The target is a Panacea domain-containing protein from Lactobacillus, possibly a single domain of it: MLGISSEQPKFKAVQLANWFRVNNYFARQFDYNVDPITQMQVVKLLYFAYGRFLVKSKKRLFSSPILHLQYGPVVEEVHQQFRGMVVLDPDKSDKQAFEDYNLVSSDAEINNLL

The starting design is a minibinder of 76 residues: MTRKEKILEKMRKMAKDFIEVSAKYDEFKELRRILYEAFFEKPDELKKLSEEDVKKLYSVMKRIMATVYIHDADNN

Structure prediction before any mutation:
Amino acid sequence: MLGISSEQPKFKAVQLANWFRVNNYFARQFDYNVDPITQMQVVKLLYFAYGRFLVKSKKRLFSSPILHLQYGPVVEEVHQQFRGMVVLDPDKSDKQAFEDYNLVSSDAEINNLL
Amino acid sequence: MTRKEKILEKMRKMAKDFIEVSAKYDEFKELRRILYEAFFEKPDELKKLSEEDVKKLYSVMKRIMATVYIHDADNN
């Protein structure tokens, strides 16, 4: 065993996905060279963030299964939440996305990781 | 432009958007004045900050923007 904590993750994978979506939204709104974030990019960011947090803190960043499908890994909660969507750019009315952004940002350890 | 100057310009545009989105909400009156003073009346004071401090303010600014968007979503 790698000494991984049994502590429950503070956030769901979808909440962390919303953090990445909103962070990209802010970068994009004031820089036209930044493309809208895609579901594939969000999943890759989640995968790397998960690995970095595990190495750094010996804790799991989220509890959603990382499934190894025929076409590559997916984060089950994110796949289900955004089923059929390629572009995940939020708009200003997406209350849940911005709530998750503020909640995740309020955790100093995880905000520093991201 | 330097990295610090690019961040400050993004923040100035965010401040403009905050003022516009929050205009009908009295709850944000004081914050509108603070942002207007900082970015439009006396912008040179922010240029005196370190790049590290400007990055910290940028993180706060993003949270301020998220807060006003949440409030606007709740009231429209």

The site spans two stretches of the target, each part helix and part loop. One runs from Asn23 to Phe30 and includes the aromatic Tyr25 and Phe26. The other runs from Lys92 to Ser106 and mixes the rings of Phe98 and Tyr101 with charged and polar side chains. The binder meets them with helices 1 and 4.

All structures and outcomes here come from computation, not from measurement. Each variant is built on the best design so far, called the working design, and compared with it.

## Asp17Glu

Q: What happens when Asp17Glu lengthens an acidic side chain on the binder's helix 1?

A: The modelled interaction gets stronger. Asp17 forms a salt bridge with the target's Lys92, and Glu17 keeps it while adding a hydrogen bond to the target's Gln29. The extra methylene probably lets the carboxylate reach both partners. The binder's Tyr69 also gains a hydrogen bond to target Tyr25. Glu17 joins the working design.

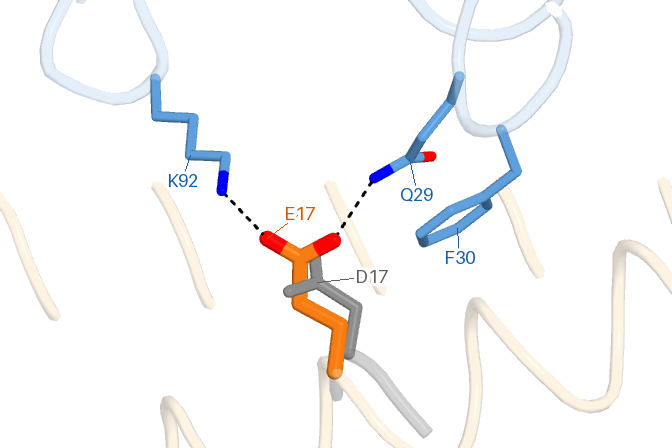
Asp17Glu, with the old side chain in gray, the new one in orange, and target residues Gln29, Phe30 and Lys92 in blue. The close-ups each come from a single predicted structure, whose polar contacts are dashed; a bond that most other predictions lack is treated as absent in the text.

## Glu17Asp and Ala66Met

Q: How does the binder fare if Glu17Asp restores the shorter acid while Ala66Met enlarges a side chain on helix 4?

A: It ranks far lower. In the working design, Glu17 engages the target's Gln29 and Lys92, and Ala66 rests against its Phe98. The variant cannot be placed reliably on the target, so its contacts are unknown. Methionine may be too large for the space, though this pair does not separate the two effects. Neither mutation is kept.

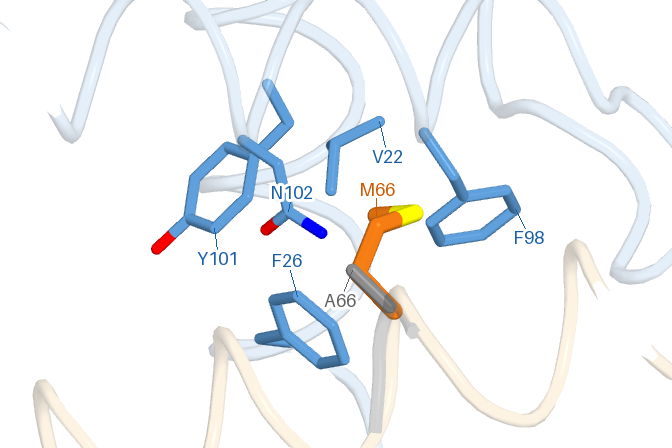
Ala66Met, laid onto the earlier design's pose, among target residues Val22, Phe26, Phe98, Tyr101 and Asn102.

## Lys10Glu

Q: What does Lys10Glu, a charge reversal on helix 1, do?

A: It makes the modelled interaction much weaker. Lys10 donates hydrogen bonds to the target's backbone at Phe26, Ala27 and Gln29, which a carboxylate cannot do. Glu10 simply lies against target Gln29 and Phe30. The binder's Arg3, Lys6 and Ile7 now meet Phe30 in place of Lys13, suggesting that the helix shifts, and its Lys62 loses a hydrogen bond to target Asn23. Lys10 stays.

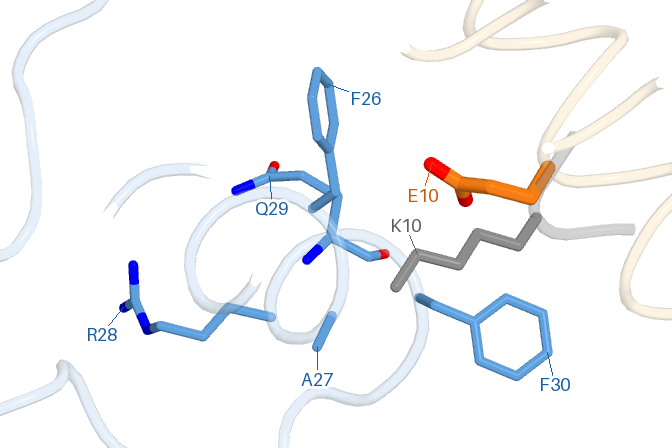
Lys10Glu beside the target stretch from Phe26 to Phe30.

## His71Tyr

Q: Does it matter if His71Tyr exchanges one ring for another on helix 4?

A: Yes, the variant ranks lower. Neither residue makes lasting contact with the target, and the only interface change is a new salt bridge between binder Lys10 and target Asp31. The contacts do not explain the drop, and the working design keeps His71.

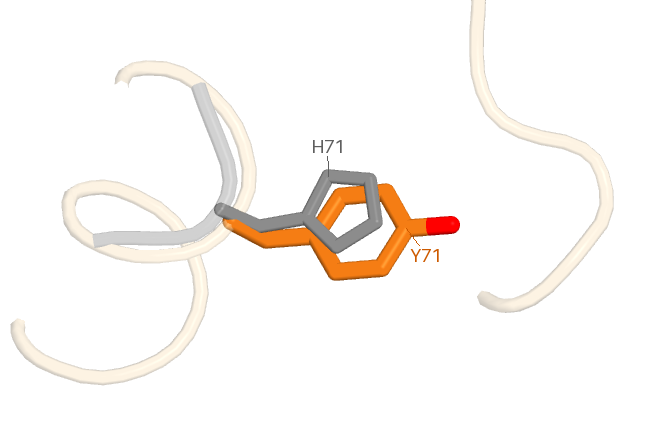
His71Tyr, with no target residue near enough to be drawn.

## Tyr58Asp

Q: What follows when Tyr58Asp replaces a large ring on helix 4 with a small acid?

A: The modelled interaction weakens. Tyr58 only grazes the target's Phe26 and Ala27, and Asp58 has no consistent partner there. Elsewhere, the binder's Lys10, Met14 and Lys62 lose their respective contacts with target Ala27, Phe26 and Asn23. The tyrosine may therefore help position its neighbours, and it is retained.

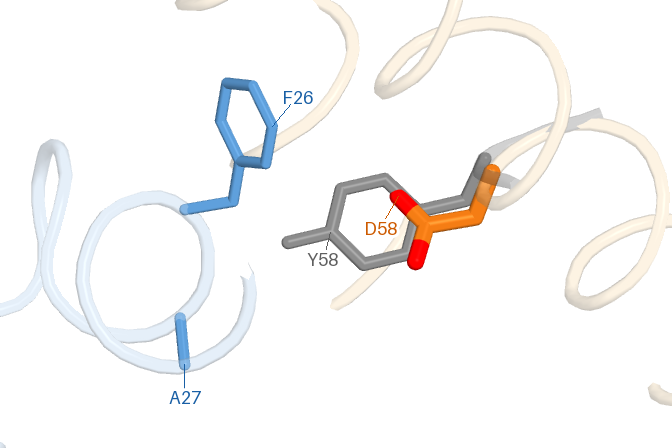
Tyr58Asp near target residues Phe26 and Ala27.

## Ala66Ile

Q: How does a branched hydrophobic side chain, introduced by Ala66Ile, suit helix 4?

A: The variant ranks far lower. Alanine's methyl group sits against the target's Phe98, whereas isoleucine leaves the binder without a dependable predicted position. This time the mutation comes alone. Together with the methionine variant, it suggests that there is little room here for more than a methyl group. Ala66 remains.

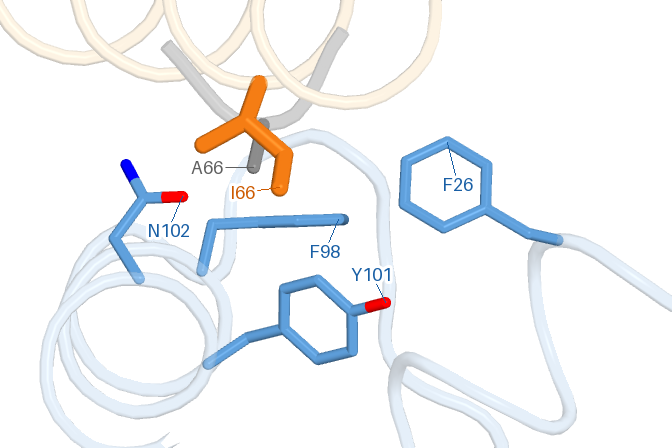
Ala66Ile among target residues Phe26, Phe98, Tyr101 and Asn102.

## Arg63Ser

Q: What is the effect of Arg63Ser, which makes a long, charged side chain on helix 4 short and neutral?

A: The modelled interaction gets weaker. Arg63 leans on the target's Ser105, while Ser63 only brushes its Tyr101 and Asn102. Serine seems too short to cover the same surface, so the arginine is kept.

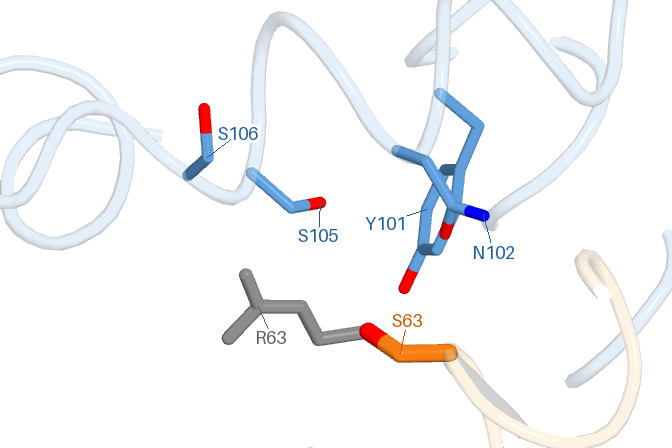
Arg63Ser with target residues Tyr101, Asn102, Ser105 and Ser106.

## Ile7Leu and Leu31Ile

Q: What comes of two swaps between isomers, Ile7Leu on helix 1 and Leu31Ile on helix 2?

A: The pair ranks higher. Neither position holds a contact with the target before or after, so the interface offers no explanation. The altered branching might improve packing between the binder's own helices, but neither mutation can be credited separately. Both enter the working design.

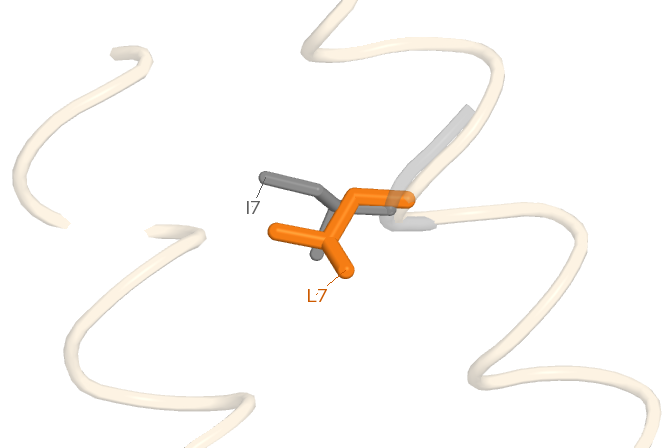
Ile7Leu, with no target residue within drawing range.

## Met11Ser and Arg63Val

Q: Where does the binder rank with Met11Ser on helix 1 and Arg63Val on helix 4?

A: Lower than the working design. Val63 only skims the target's Tyr101, Asn102 and Ser105, where arginine rests fully against Ser105. Binder position 11 has no regular target contact in either form. Its neighbour Lys10 gains a salt bridge to target Asp31 but lets go of Phe26 and Gln29. The result fits a need for length at position 63, although either mutation could be responsible. Both are dropped.

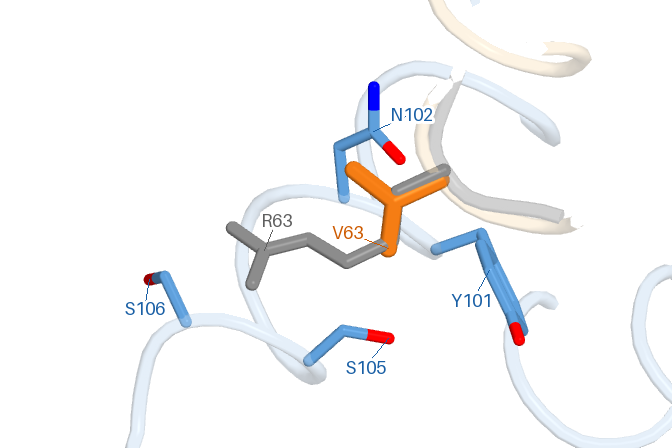
Arg63Val facing target residues Tyr101, Asn102, Ser105 and Ser106.

## Ala73Ile

Q: What happens when Ala73Ile adds bulk near the end of helix 4?

A: The modelled interaction strengthens. Ala73 touches only the target's Lys95, while Ile73 reaches Ser93 as well, plausibly covering more surface beside the lysine's hydrocarbon stem. Meanwhile, binder Lys10 trades its hydrogen bonds to the target backbone for contact with Phe30, so a design can rank higher without those bonds. Ile73 is carried forward.

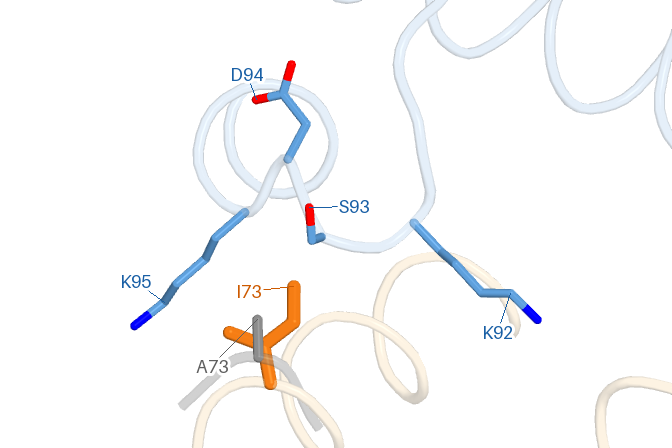
Ala73Ile alongside target residues Lys92, Ser93, Asp94 and Lys95.

## Lys13Met and Ile70Trp

Q: How do Lys13Met on helix 1 and Ile70Trp on helix 4 fare together?

A: They rank far lower. Lys13 normally lies against the target's Phe30, and Ile70 nestles among its Lys95, Phe98 and Glu99. With both replaced, no reliable arrangement of the complex emerges. Tryptophan may overfill the space, but the loss of lysine could also contribute. The working design is unchanged.

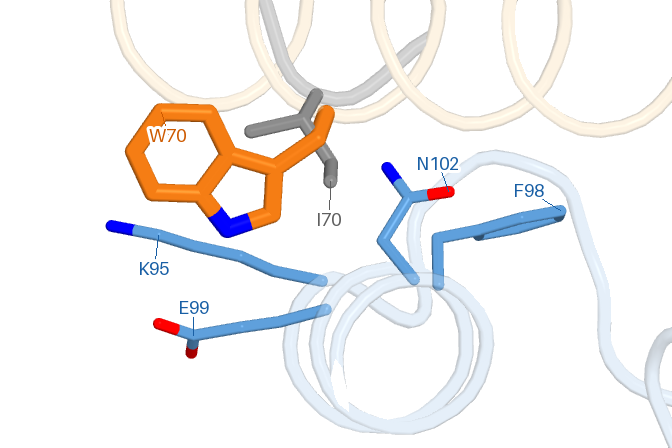
Ile70Trp among target residues Lys95, Phe98, Glu99 and Asn102.

## Tyr69Arg

Q: What if Tyr69Arg puts a positive charge in place of a ring on helix 4?

A: The modelled interaction becomes much weaker. Tyr69 spans both stretches of the site, contacting the target's Tyr25, Lys92 and Phe98, and the arginine variant has no trustworthy placement. It probably loses the ring's fit among aromatic neighbours while bringing a like charge close to Lys92. Tyr69 stays.

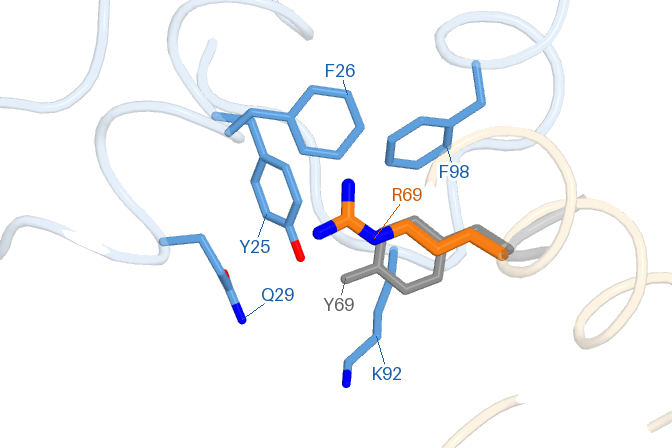
Tyr69Arg, laid onto the earlier design's pose, with target residues Tyr25, Phe26, Gln29, Lys92 and Phe98.

## Ile64Leu

Q: Does moving a side chain's branch point on helix 4, through Ile64Leu, make a difference?

A: Yes, this variant ranks higher. Neither isomer is in sustained contact with the target. However, binder Lys10 leaves target Phe30 and regains its backbone hydrogen bonds to Phe26, Ala27 and Gln29, while binder Met14 loses touch with Phe26. The effect looks indirect, perhaps a small adjustment in how the helices sit. Leu64 becomes part of the working design.

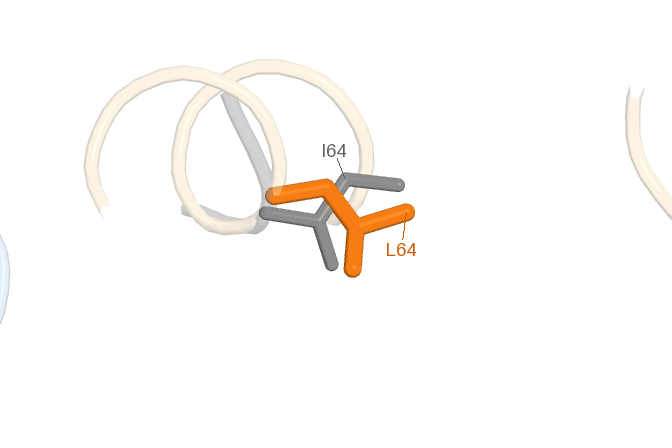
Ile64Leu, with no target residue close enough to appear.

## Ile73Val

Q: What does trimming one carbon from helix 4 with Ile73Val do?

A: The modelled interaction stays about the same. Valine touches the target's Ser93 and Lys95 just as isoleucine does, so the smaller branched side chain appears sufficient. With no clear gain, the working design keeps Ile73.

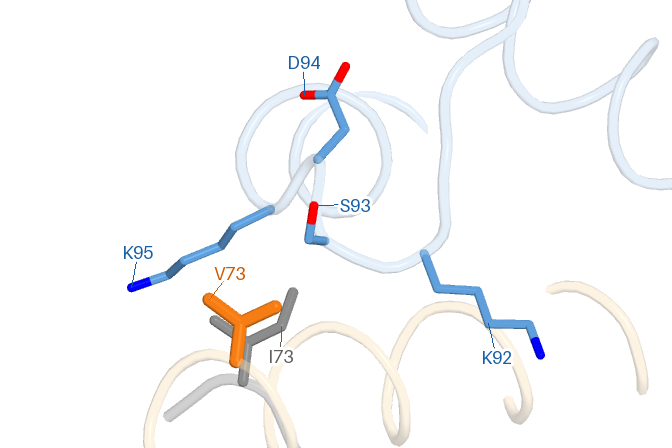
Ile73Val next to the target stretch from Lys92 to Lys95.

## Lys13Tyr

Q: How does the binder respond when Lys13Tyr sets a ring opposite the target's Phe30?

A: Its rank is essentially unchanged. Both side chains lie against Phe30, suggesting that lysine's hydrocarbon stem serves about as well as a ring. Binder Lys10 loses its contacts with target Gln29, and binder Met14 parts from Phe30, which could offset any benefit. Lys13 is retained.

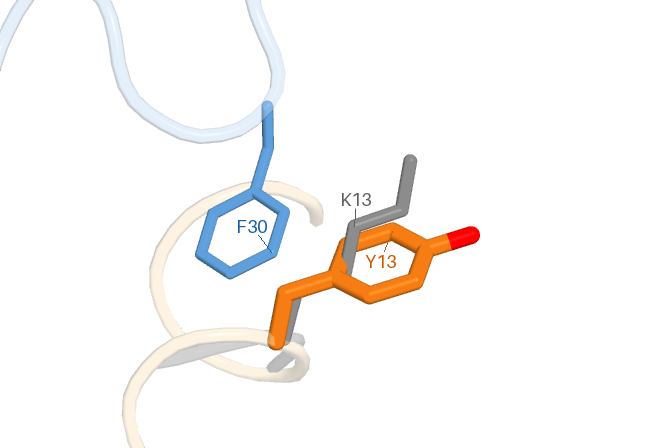
Lys13Tyr beside target residue Phe30.

## Met14Ile

Q: What results when Met14Ile replaces a flexible side chain on helix 1 with a branched one?

A: The modelled interaction is weaker. Both residues contact the target's Phe30, but binder Lys10 moves onto that ring and gives up its backbone hydrogen bonds, while binder Arg63 gains contact with target Ser106. Branching may disturb the local fit. The lost bonds are an incomplete explanation, since Ala73Ile loses them too and ranks higher. Met14 is kept.

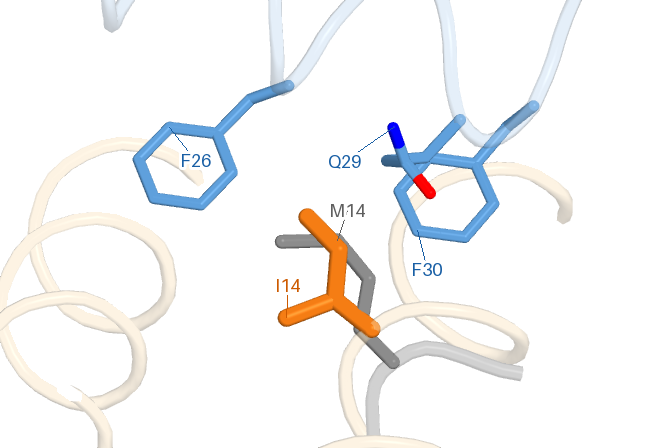
Met14Ile with target residues Phe26, Gln29 and Phe30.

## The resulting design

The best design combines Ile7Leu, Asp17Glu, Leu31Ile, Ile64Leu and Ala73Ile. It ranks far higher than the start, and its interface is predicted with confidence.

Its sequence is: MTRKEKLLEKMRKMAKEFIEVSAKYDEFKEIRRILYEAFFEKPDELKKLSEEDVKKLYSVMKRLMATVYIHDIDNN

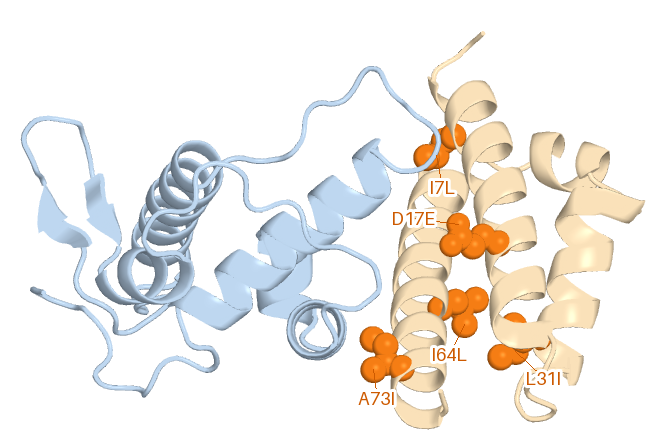
The whole final complex, with the target in pale blue, the binder in pale orange, and side chains that differ from the start as orange spheres.

## What this target wants

On the binder's helix 4, the predictions favor a tiny Ala66 against target Phe98, an aromatic Tyr69 bridging the site, a long Arg63 reaching target Ser105, and isoleucine or valine at position 73. Ile70 supplies aliphatic packing, though it is never varied alone. Lys62, Met65, Thr67 and Asp74 also carry the interface, meeting target Asn23, Phe26, Asn102 and Lys95 respectively, but alternatives are untested.

On helix 1, they favor Lys10 as a donor to the target backbone and Glu17 as an acid long enough to reach both Gln29 and Lys92. The target's Phe30 is best met by Met14, with either lysine or tyrosine at binder position 13.

Binder positions with little or no target contact matter too, with the predictions preferring Tyr58, Leu64, His71, and Leu7 paired with Ile31. They argue against bulk at 66, arginine at 69, short side chains at 63, acids at 10 or 58, isoleucine at 14, and the combination of Met13 with Trp70.